# A minibinder against an ant CYTH domain

A methionine on one strand of the target offers a hydrophobic patch in an otherwise highly charged site. The target is a CYTH domain-containing protein from Formicinae, possibly one domain of a longer chain, and the binder has 90 residues. All structures and binding effects described here are inferred by computation, and none has been measured.

Target sequence: MENIEIKAKIHDIDRVISKAKELSNNDGKIIKQHDVFFNATKSRLKLRKFEDGTAQLISYARPNVIGPKVSVYDKASIYADTVDLIEHILSDSIGVMGVVKKTRHLYMVDRTRVHIDNVDDLGNFIELEVMMRSDNKNIVDCDRETAEKIATDLMQALSIKEEDLIAEAYIDLLNRKNNLNMDSAQM

Starting binder: DEEDEEDEEEDEEMQEMEQLFRQMMERFAKKNGLSISEEELERLFYQFVMMYLYEGDSDGDDAGYFLDYTPEEAQQAIEEFIEGYAKRNQ

Predicted structure:
């Protein structure tokens, strides 16, 4: 499914949540995620732990080959009584690259998924995913220019400023922050 | 055609999900004296699918994916969606 994505820092998470509820006419969905990333050599490998104690082990390819791009990832559901053992095996065998813990508030505004995230040790963020194509025959596809305008209009409605836009994944931002803190402590 | 066989299974599963969603939403509407148009049902089903059955991975990959679910999980997800809908339309 093809998307236009915008990610940004946000400074008043409660106000943005209130506006998203208004725009979506929905109370939204709260998802807590605890992602443990491992030092894999061929792909990015993570264990996504959920509040009910279950988890998913997810591997996704980093395509660097010329040819048709395929989103290649495998996931395996992990029963709650096995999660700690899987995490221990992987942590001891290949090591932990980093951890991302977040509380995600999810809303749907027309064709846009709105993620409002409180990310532990990093801050508050919003992600807009404007869906250009739909598997629903009654929802008309839109082109890239229309999707970009939808995203821009929603940024304005949510009071998101261009100066707050980001491009990096949370794990990369966290690792950069942690490396800066370690360098300062070593001085 | 083997490719058509895989597409038919996915279409059948989504059709079954849509039938269940419509049945539960229409039952809610009848119980509460509401009339929901066909266009509104289609819009609500799209919102339900995108909020409950689709996972957009935030690690920068361009493809989301649809979640696997048991019949019990499907019914629970629809109930949660309807509960949120009901709160705003009280």
């Amino acid at each position: 499914m093809e998307n236009i994505e915008i990610k940004a820092k946000i400074h008043d998470i409660d106000r943005v949540i209130s506006k998203a509820k208004e725009l979506s006419n929905n109370d939204g969905k709260i998802i807590k995620q605890h992602d443990v990333f491992f030092n894999a050599t061929k792909s990015r490998l993570k264990l996504r732990k959920f509040e009910d104690g279950t988890a998913q082990l997810i591997s996704y390819a980093r395509p660097n080959v010329i040819g048709p791009k395929v989103s290649v990832y495998d996931k395996a559901s992990i029963y709650a009584d096995t999660v700690d053992l899987i995490e221990h095996i992987l942590s001891d065998s290949i090591g932990v690259m980093g951890v991302v813990k977040k509380t995600r508030h999810l809303y749907m505004v027309d064709r846009t998924r709105v993620h409002i995230d409180n990310v532990d040790d990093l801050g508050n963020f919003i992600e807009l995913e404007v869906m250009m194509r739909s598997d629903n025959k009654n929802i008309v596809d839109c082109d890239r220019e229309t999707a970009e305008k939808i995203a821009t209009d929603l940024m304005q409605a949510l009071s998101i400023k261009e100066e707050d836009l980001i491009a990096e994944a949370y794990i990369d931002l966290l690792n950069r922050k942690n490396n800066l803190n370690m360098d300062s402590a070593q001085m | 055609d083997e490719e058509d066989e895989e597409d038919e299974e996915e279409d059948e599963e989504m059709q079954e999900m849509e039938q269940l969603f419509r049945q539960m939403m229409e039952r809610f509407a009848k119980k509460n004296g509401l009339s929901i148009s066909e266009e509104e049902l289609e819009r609500l089903f799209y919102q339900f699918v995108m909020m409950y059955l689709y996972e957009g991975d935030s690690d920068g990959d361009d493809a989301g994916y649809f979640l696997d679910y048991t019949p019990e999980e499907a019914q629970q997800a629809i109930e949660e969606f309807i509960e949120g809908y009901a709160k705003r339309n009280q």

At the start, the binder's second helix lies across that methionine, target Met108. An acidic loop then runs past target Lys46, Arg48 and Lys75, and the third helix meets target Asn25 and Asn26. Each variant is compared with the parent sequence, meaning the best design up to that point.

## The third helix and the acidic loop

The first change is K87R, in the third helix, where binder Lys87 only grazes target Asp27. It is predicted to boost binding and becomes the parent sequence. Arg87 rests against Asp27 and forms a salt bridge, while binder Gln47 gains hydrogen bonds to the backbone of target Ser24 and Met108. Arginine's longer reach may help, although the benefit could also lie in those more distant adjustments.

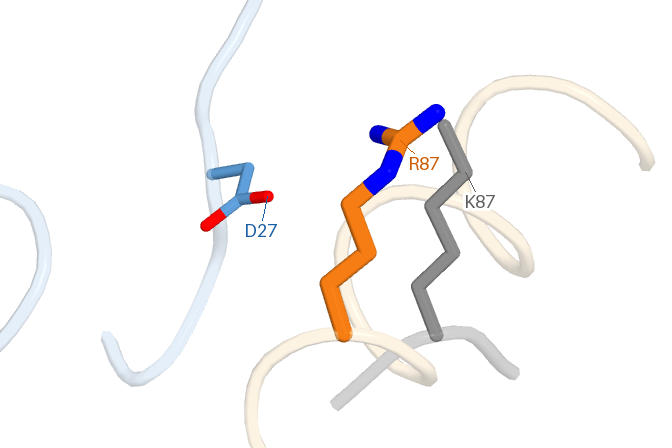
K87R beside target Asp27, with the old side chain in gray, the new one in orange and target residues in blue. Here and below, any dashes link polar atoms that lie close in one sampled model; the text counts only contacts that most of the models share.

D62P replaces a binder loop aspartate that sits close to the like charge of target Glu5. The modelled interaction gets stronger, and the change is kept. Pro62 lies against target Tyr60 and Tyr73, and binder Ser58 gains a hydrogen bond to target Arg104. Proline probably helps by removing a repulsion, offering the aromatic rings a nonpolar surface and stiffening the loop.

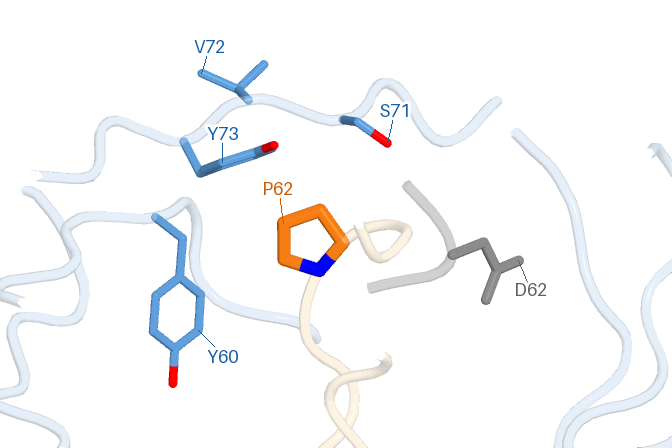
D62P with target Tyr60, Ser71, Val72 and Tyr73, the old binder overlaid on the new pose.

Further along the loop, Y65E removes a tyrosine that hydrogen-bonds to target Gln56 and leans on Tyr73 and Lys75. This variant is more likely to bind, by the model, and takes over as the parent sequence. Glu65 hydrogen-bonds to Tyr73 and pairs with Lys75. Binder Glu55 now reaches Lys75 too, and binder Asp61 pairs with target Arg48. This basic patch seems better served by a carboxylate than by a ring.

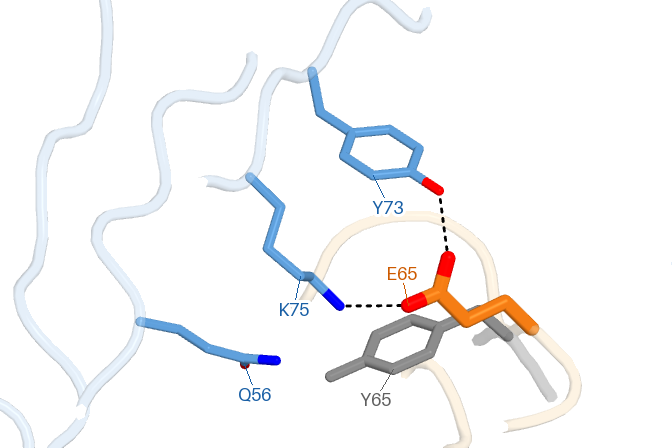
Y65E with target Gln56, Tyr73 and Lys75.

Back in the third helix, G84S adds a side chain to a glycine whose backbone hydrogen-bonds to that of target Asp27. Predicted binding is essentially unchanged, so the glycine stays. Ser84 keeps that bond and adds one to the backbone of target Gly28, but binder Phe81 loses its backbone bond to target Asn26. The gain and loss may cancel.

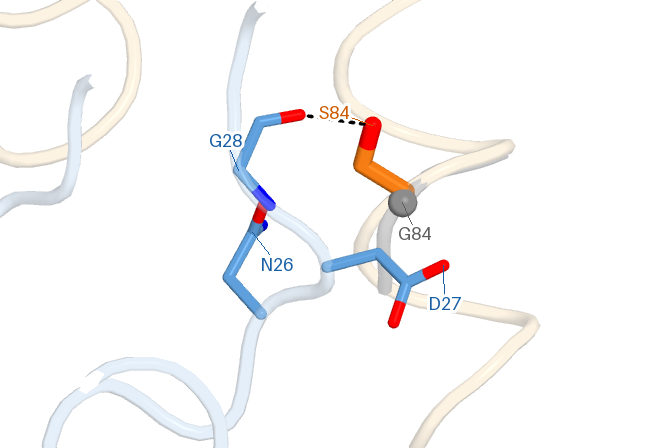
G84S with target Asn26, Asp27 and Gly28.

R87K restores the original lysine where the parent's arginine now touches target Asp27 without a salt bridge. The model finds it about as likely to bind, and Arg87 is retained. Lys87 both touches Asp27 and pairs with it. Arginine's earlier advantage therefore seems to depend on context, and with the altered loop either basic residue serves.

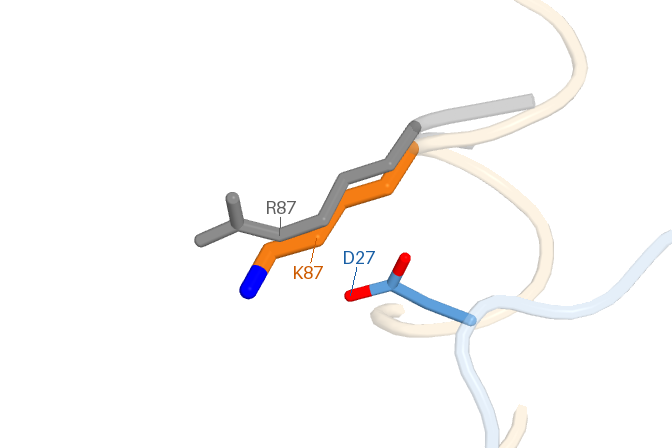
R87K beside target Asp27.

## Around target Met108 and Tyr60

Y46F removes the hydroxyl from a second-helix tyrosine that contacts target Met108, Asn136 and Ile139. The variant is expected to be a weaker binder and is set aside. Phe46 keeps Met108 and Ile139 but trades Asn136 for Arg111 and Ser134, and neighbouring binder Gln47 loses its hydrogen bonds to the target backbone. The hydroxyl may help position the ring at this polar rim, and the helix with it.

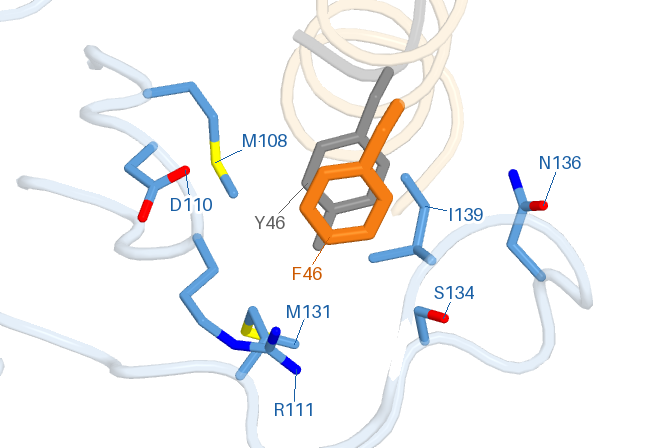
Y46F with target Met108, Asp110, Arg111, Met131, Ser134, Asn136 and Ile139.

In the loop, A63P replaces an alanine that just brushes target Tyr73. The modelled interaction holds steady, and the change is not adopted. Pro63 makes fuller contact with Tyr73, but binder Glu55 loses its salt bridge to target Arg48. Better packing here may be offset by rearrangement elsewhere in the loop.

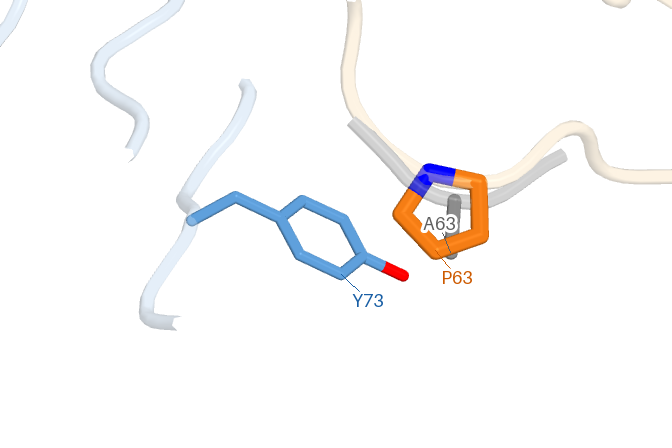
A63P beside target Tyr73.

G60D puts an aspartate at binder Gly60, which has only glancing contact with target Tyr60. It makes no appreciable difference to predicted binding, so the parent sequence stands. Asp60 forms a salt bridge with target Arg44, hydrogen-bonds to Tyr60 and Lys46, and touches Ala169. These contacts do not explain the flat result, though the cost of stripping water from a carboxylate could counter them.

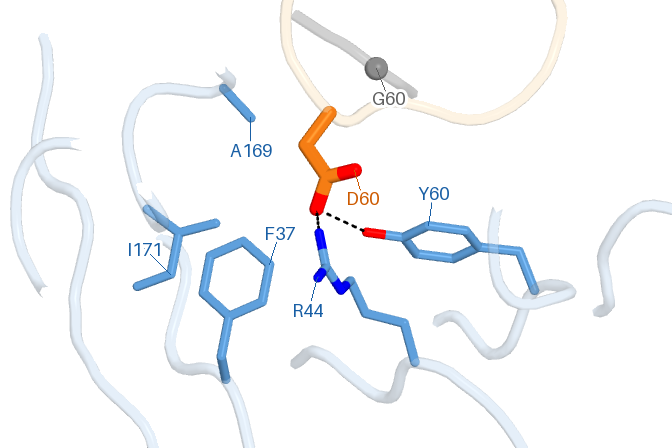
G60D with target Phe37, Arg44, Tyr60, Ala169 and Ile171.

## The target's Met131 patch and the binder's first helix

Binder Met50, in the second helix, lies against target Met108 and Met131, with a backbone hydrogen bond to Arg113. M50E is predicted to diminish binding sharply and is dropped. Glu50 keeps Met108 and the backbone bond, and even forms a salt bridge with Arg113. However, the pose shifts, and both this position and binder Tyr54 lose Met131. An ion pair appears to be a poor substitute for hydrophobic contact here.

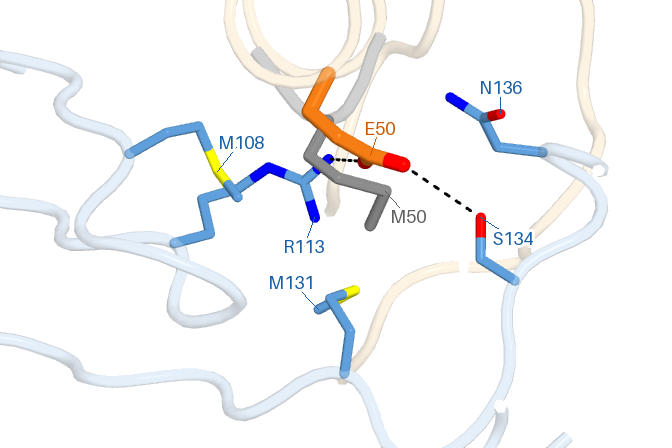
M50E with target Met108, Arg113, Met131, Ser134 and Asn136.

D7E lengthens a residue in the binder's first helix that has no consistent contact with the target. The variant is neither more nor less likely to bind, by the model, and Asp7 remains. Glu7 also stays clear of the target, so a change that conserves charge presumably has little to act on.

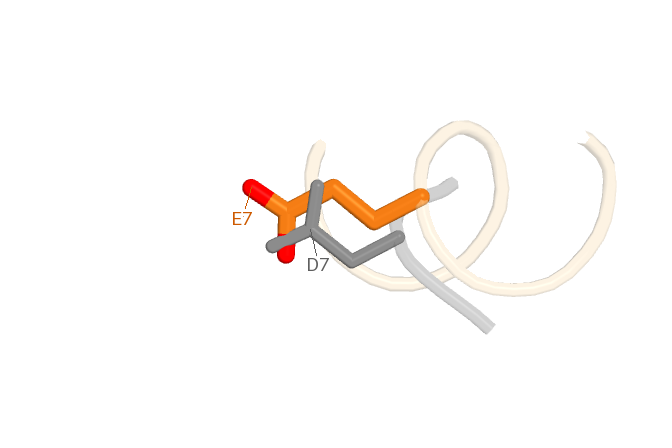
D7E, with no target residue near enough to be drawn.

M50V puts a short, branched side chain in place of the methionine spanning target Met108 and Met131. The modelled interaction gets much weaker, so Met50 stays. Val50 touches Met108 and Arg113 and keeps the backbone bond, but misses Met131. Both substitutions lose that contact, which suggests that the position needs length as well as hydrophobicity. Valine is also less comfortable in a helix.

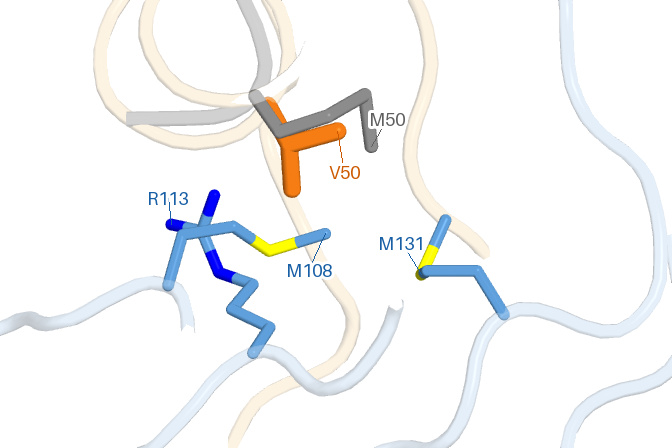
M50V with target Met108, Arg113 and Met131.

At the start of the loop, Y54D replaces a ring that rests on target Met1, Arg113 and Met131. This variant is less likely to bind, by the model, and is not kept. Asp54 gives up that packing for a salt bridge with Arg113, and binder Ser58 loses its hydrogen bonds to target Arg104 and Glu129. As at position 50, covering the methionine patch seems more valuable than pairing with the arginine.

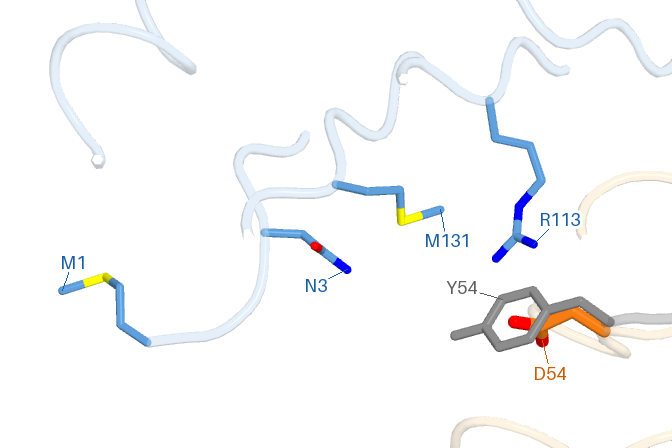
Y54D with target Met1, Asn3, Arg113 and Met131.

## The rim from target Lys21 to Lys29

R88E reverses the charge of a third-helix arginine that lies along target Lys21, Asn25 and Asn26. The model expects much the same binding, and the parent sequence is unchanged. Glu88 touches the same residues, although it comes near the like charge of target Asp27. The contact may depend more on side-chain length than on charge.

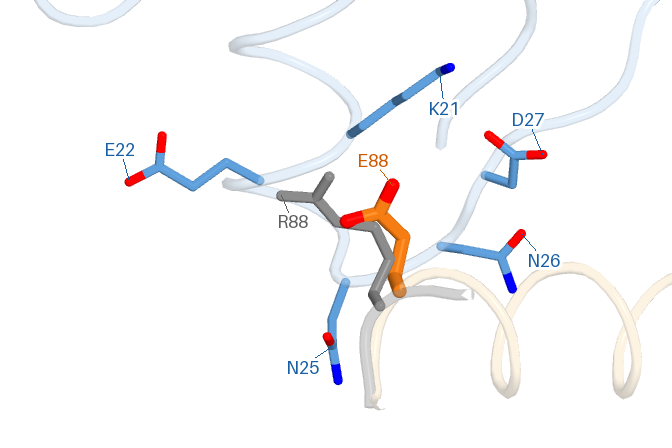
R88E with target Lys21, Glu22, Asn25, Asn26 and Asp27.

Y52L removes a second-helix ring that sits against target Lys29. A far weaker binder is expected, and the tyrosine is retained. Leu52 scarcely reaches Lys29, the pose moves, and the loop changes partners: binder Glu55 loses target Arg48, while binder Asp57 picks up Lys46 and Arg48. A broad aromatic face against the lysine probably helps hold the binder in register.

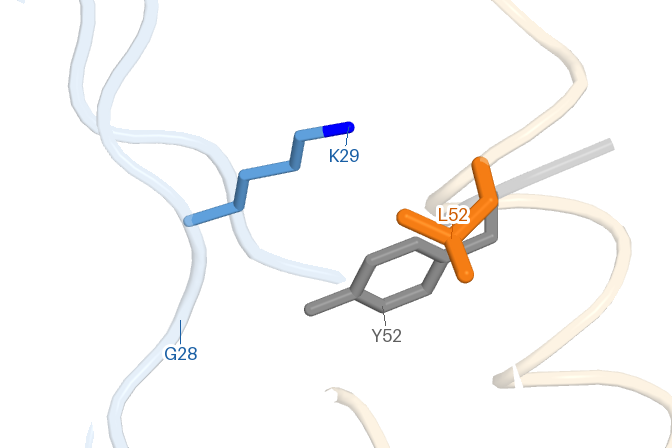
Y52L with target Gly28 and Lys29.

Q47E turns an amide into a carboxylate where binder Gln47 touches target Met108 and hydrogen-bonds to the backbone of Ser24 and Met108. Predicted binding falls steeply, and the change is discarded. Glu47 still touches Met108 but bonds to target Asn26 instead, and binder Phe81, Gly84 and Arg87 lose their contacts with Asn26 and Asp27. Glutamine can donate hydrogen bonds to backbone carbonyls and charged glutamate cannot, which likely explains the loss of this anchor.

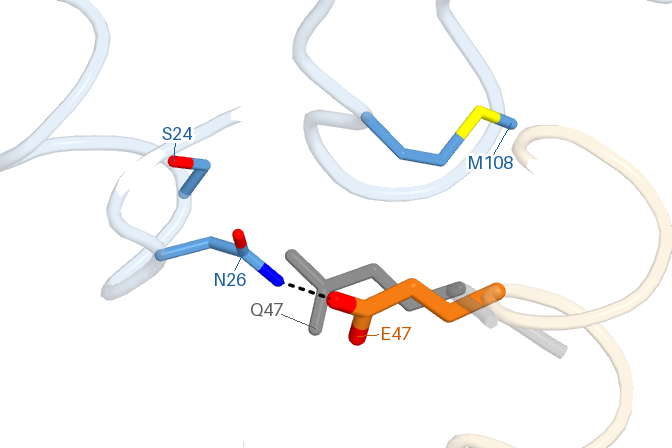
Q47E with target Ser24, Asn26 and Met108.

## The whole interface

The best design carries K87R, D62P and Y65E. It is predicted to be a much stronger binder than the starting design, and its interface is modelled with confidence.

Final binder: DEEDEEDEEEDEEMQEMEQLFRQMMERFAKKNGLSISEEELERLFYQFVMMYLYEGDSDGDPAGEFLDYTPEEAQQAIEEFIEGYARRNQ

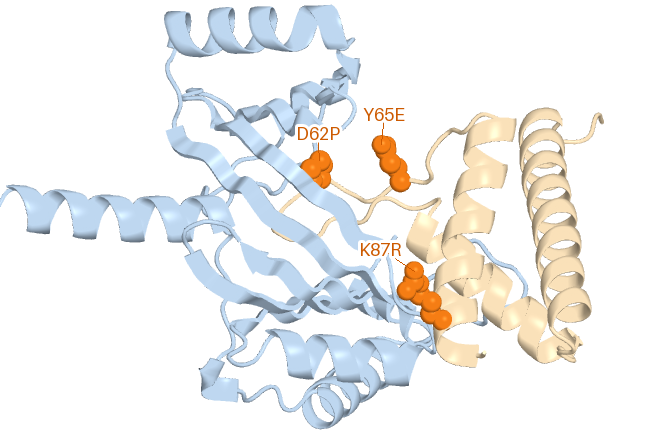
The final complex, with the target in pale blue, the binder in pale orange and the side chains that differ from the start as orange spheres.

The predictions favor an interface built on the binder's second helix and the start of its loop. They prefer a long hydrophobic side chain at 50 to span target Met108 and Met131, and an amide at 47 to bond with the target backbone. They also prefer tyrosines at 46 beside target Ile139, at 52 against Lys29 and at 54 over Met131.

Further along the loop, they favor proline at 62 against the target's tyrosines and glutamate at 65 facing Lys75, with the acids at 55 and 61 engaging the same basic region. The third helix is more forgiving, accepting either arginine or lysine at 87 and either charge at 88.

By these predictions, the things to avoid are acids at 47, 50, 54 or 62, smaller side chains at 50 or 52, and loss of the hydroxyl at 46. Above all, a salt bridge to target Arg113 does not appear to repay lost contact with the methionine patch.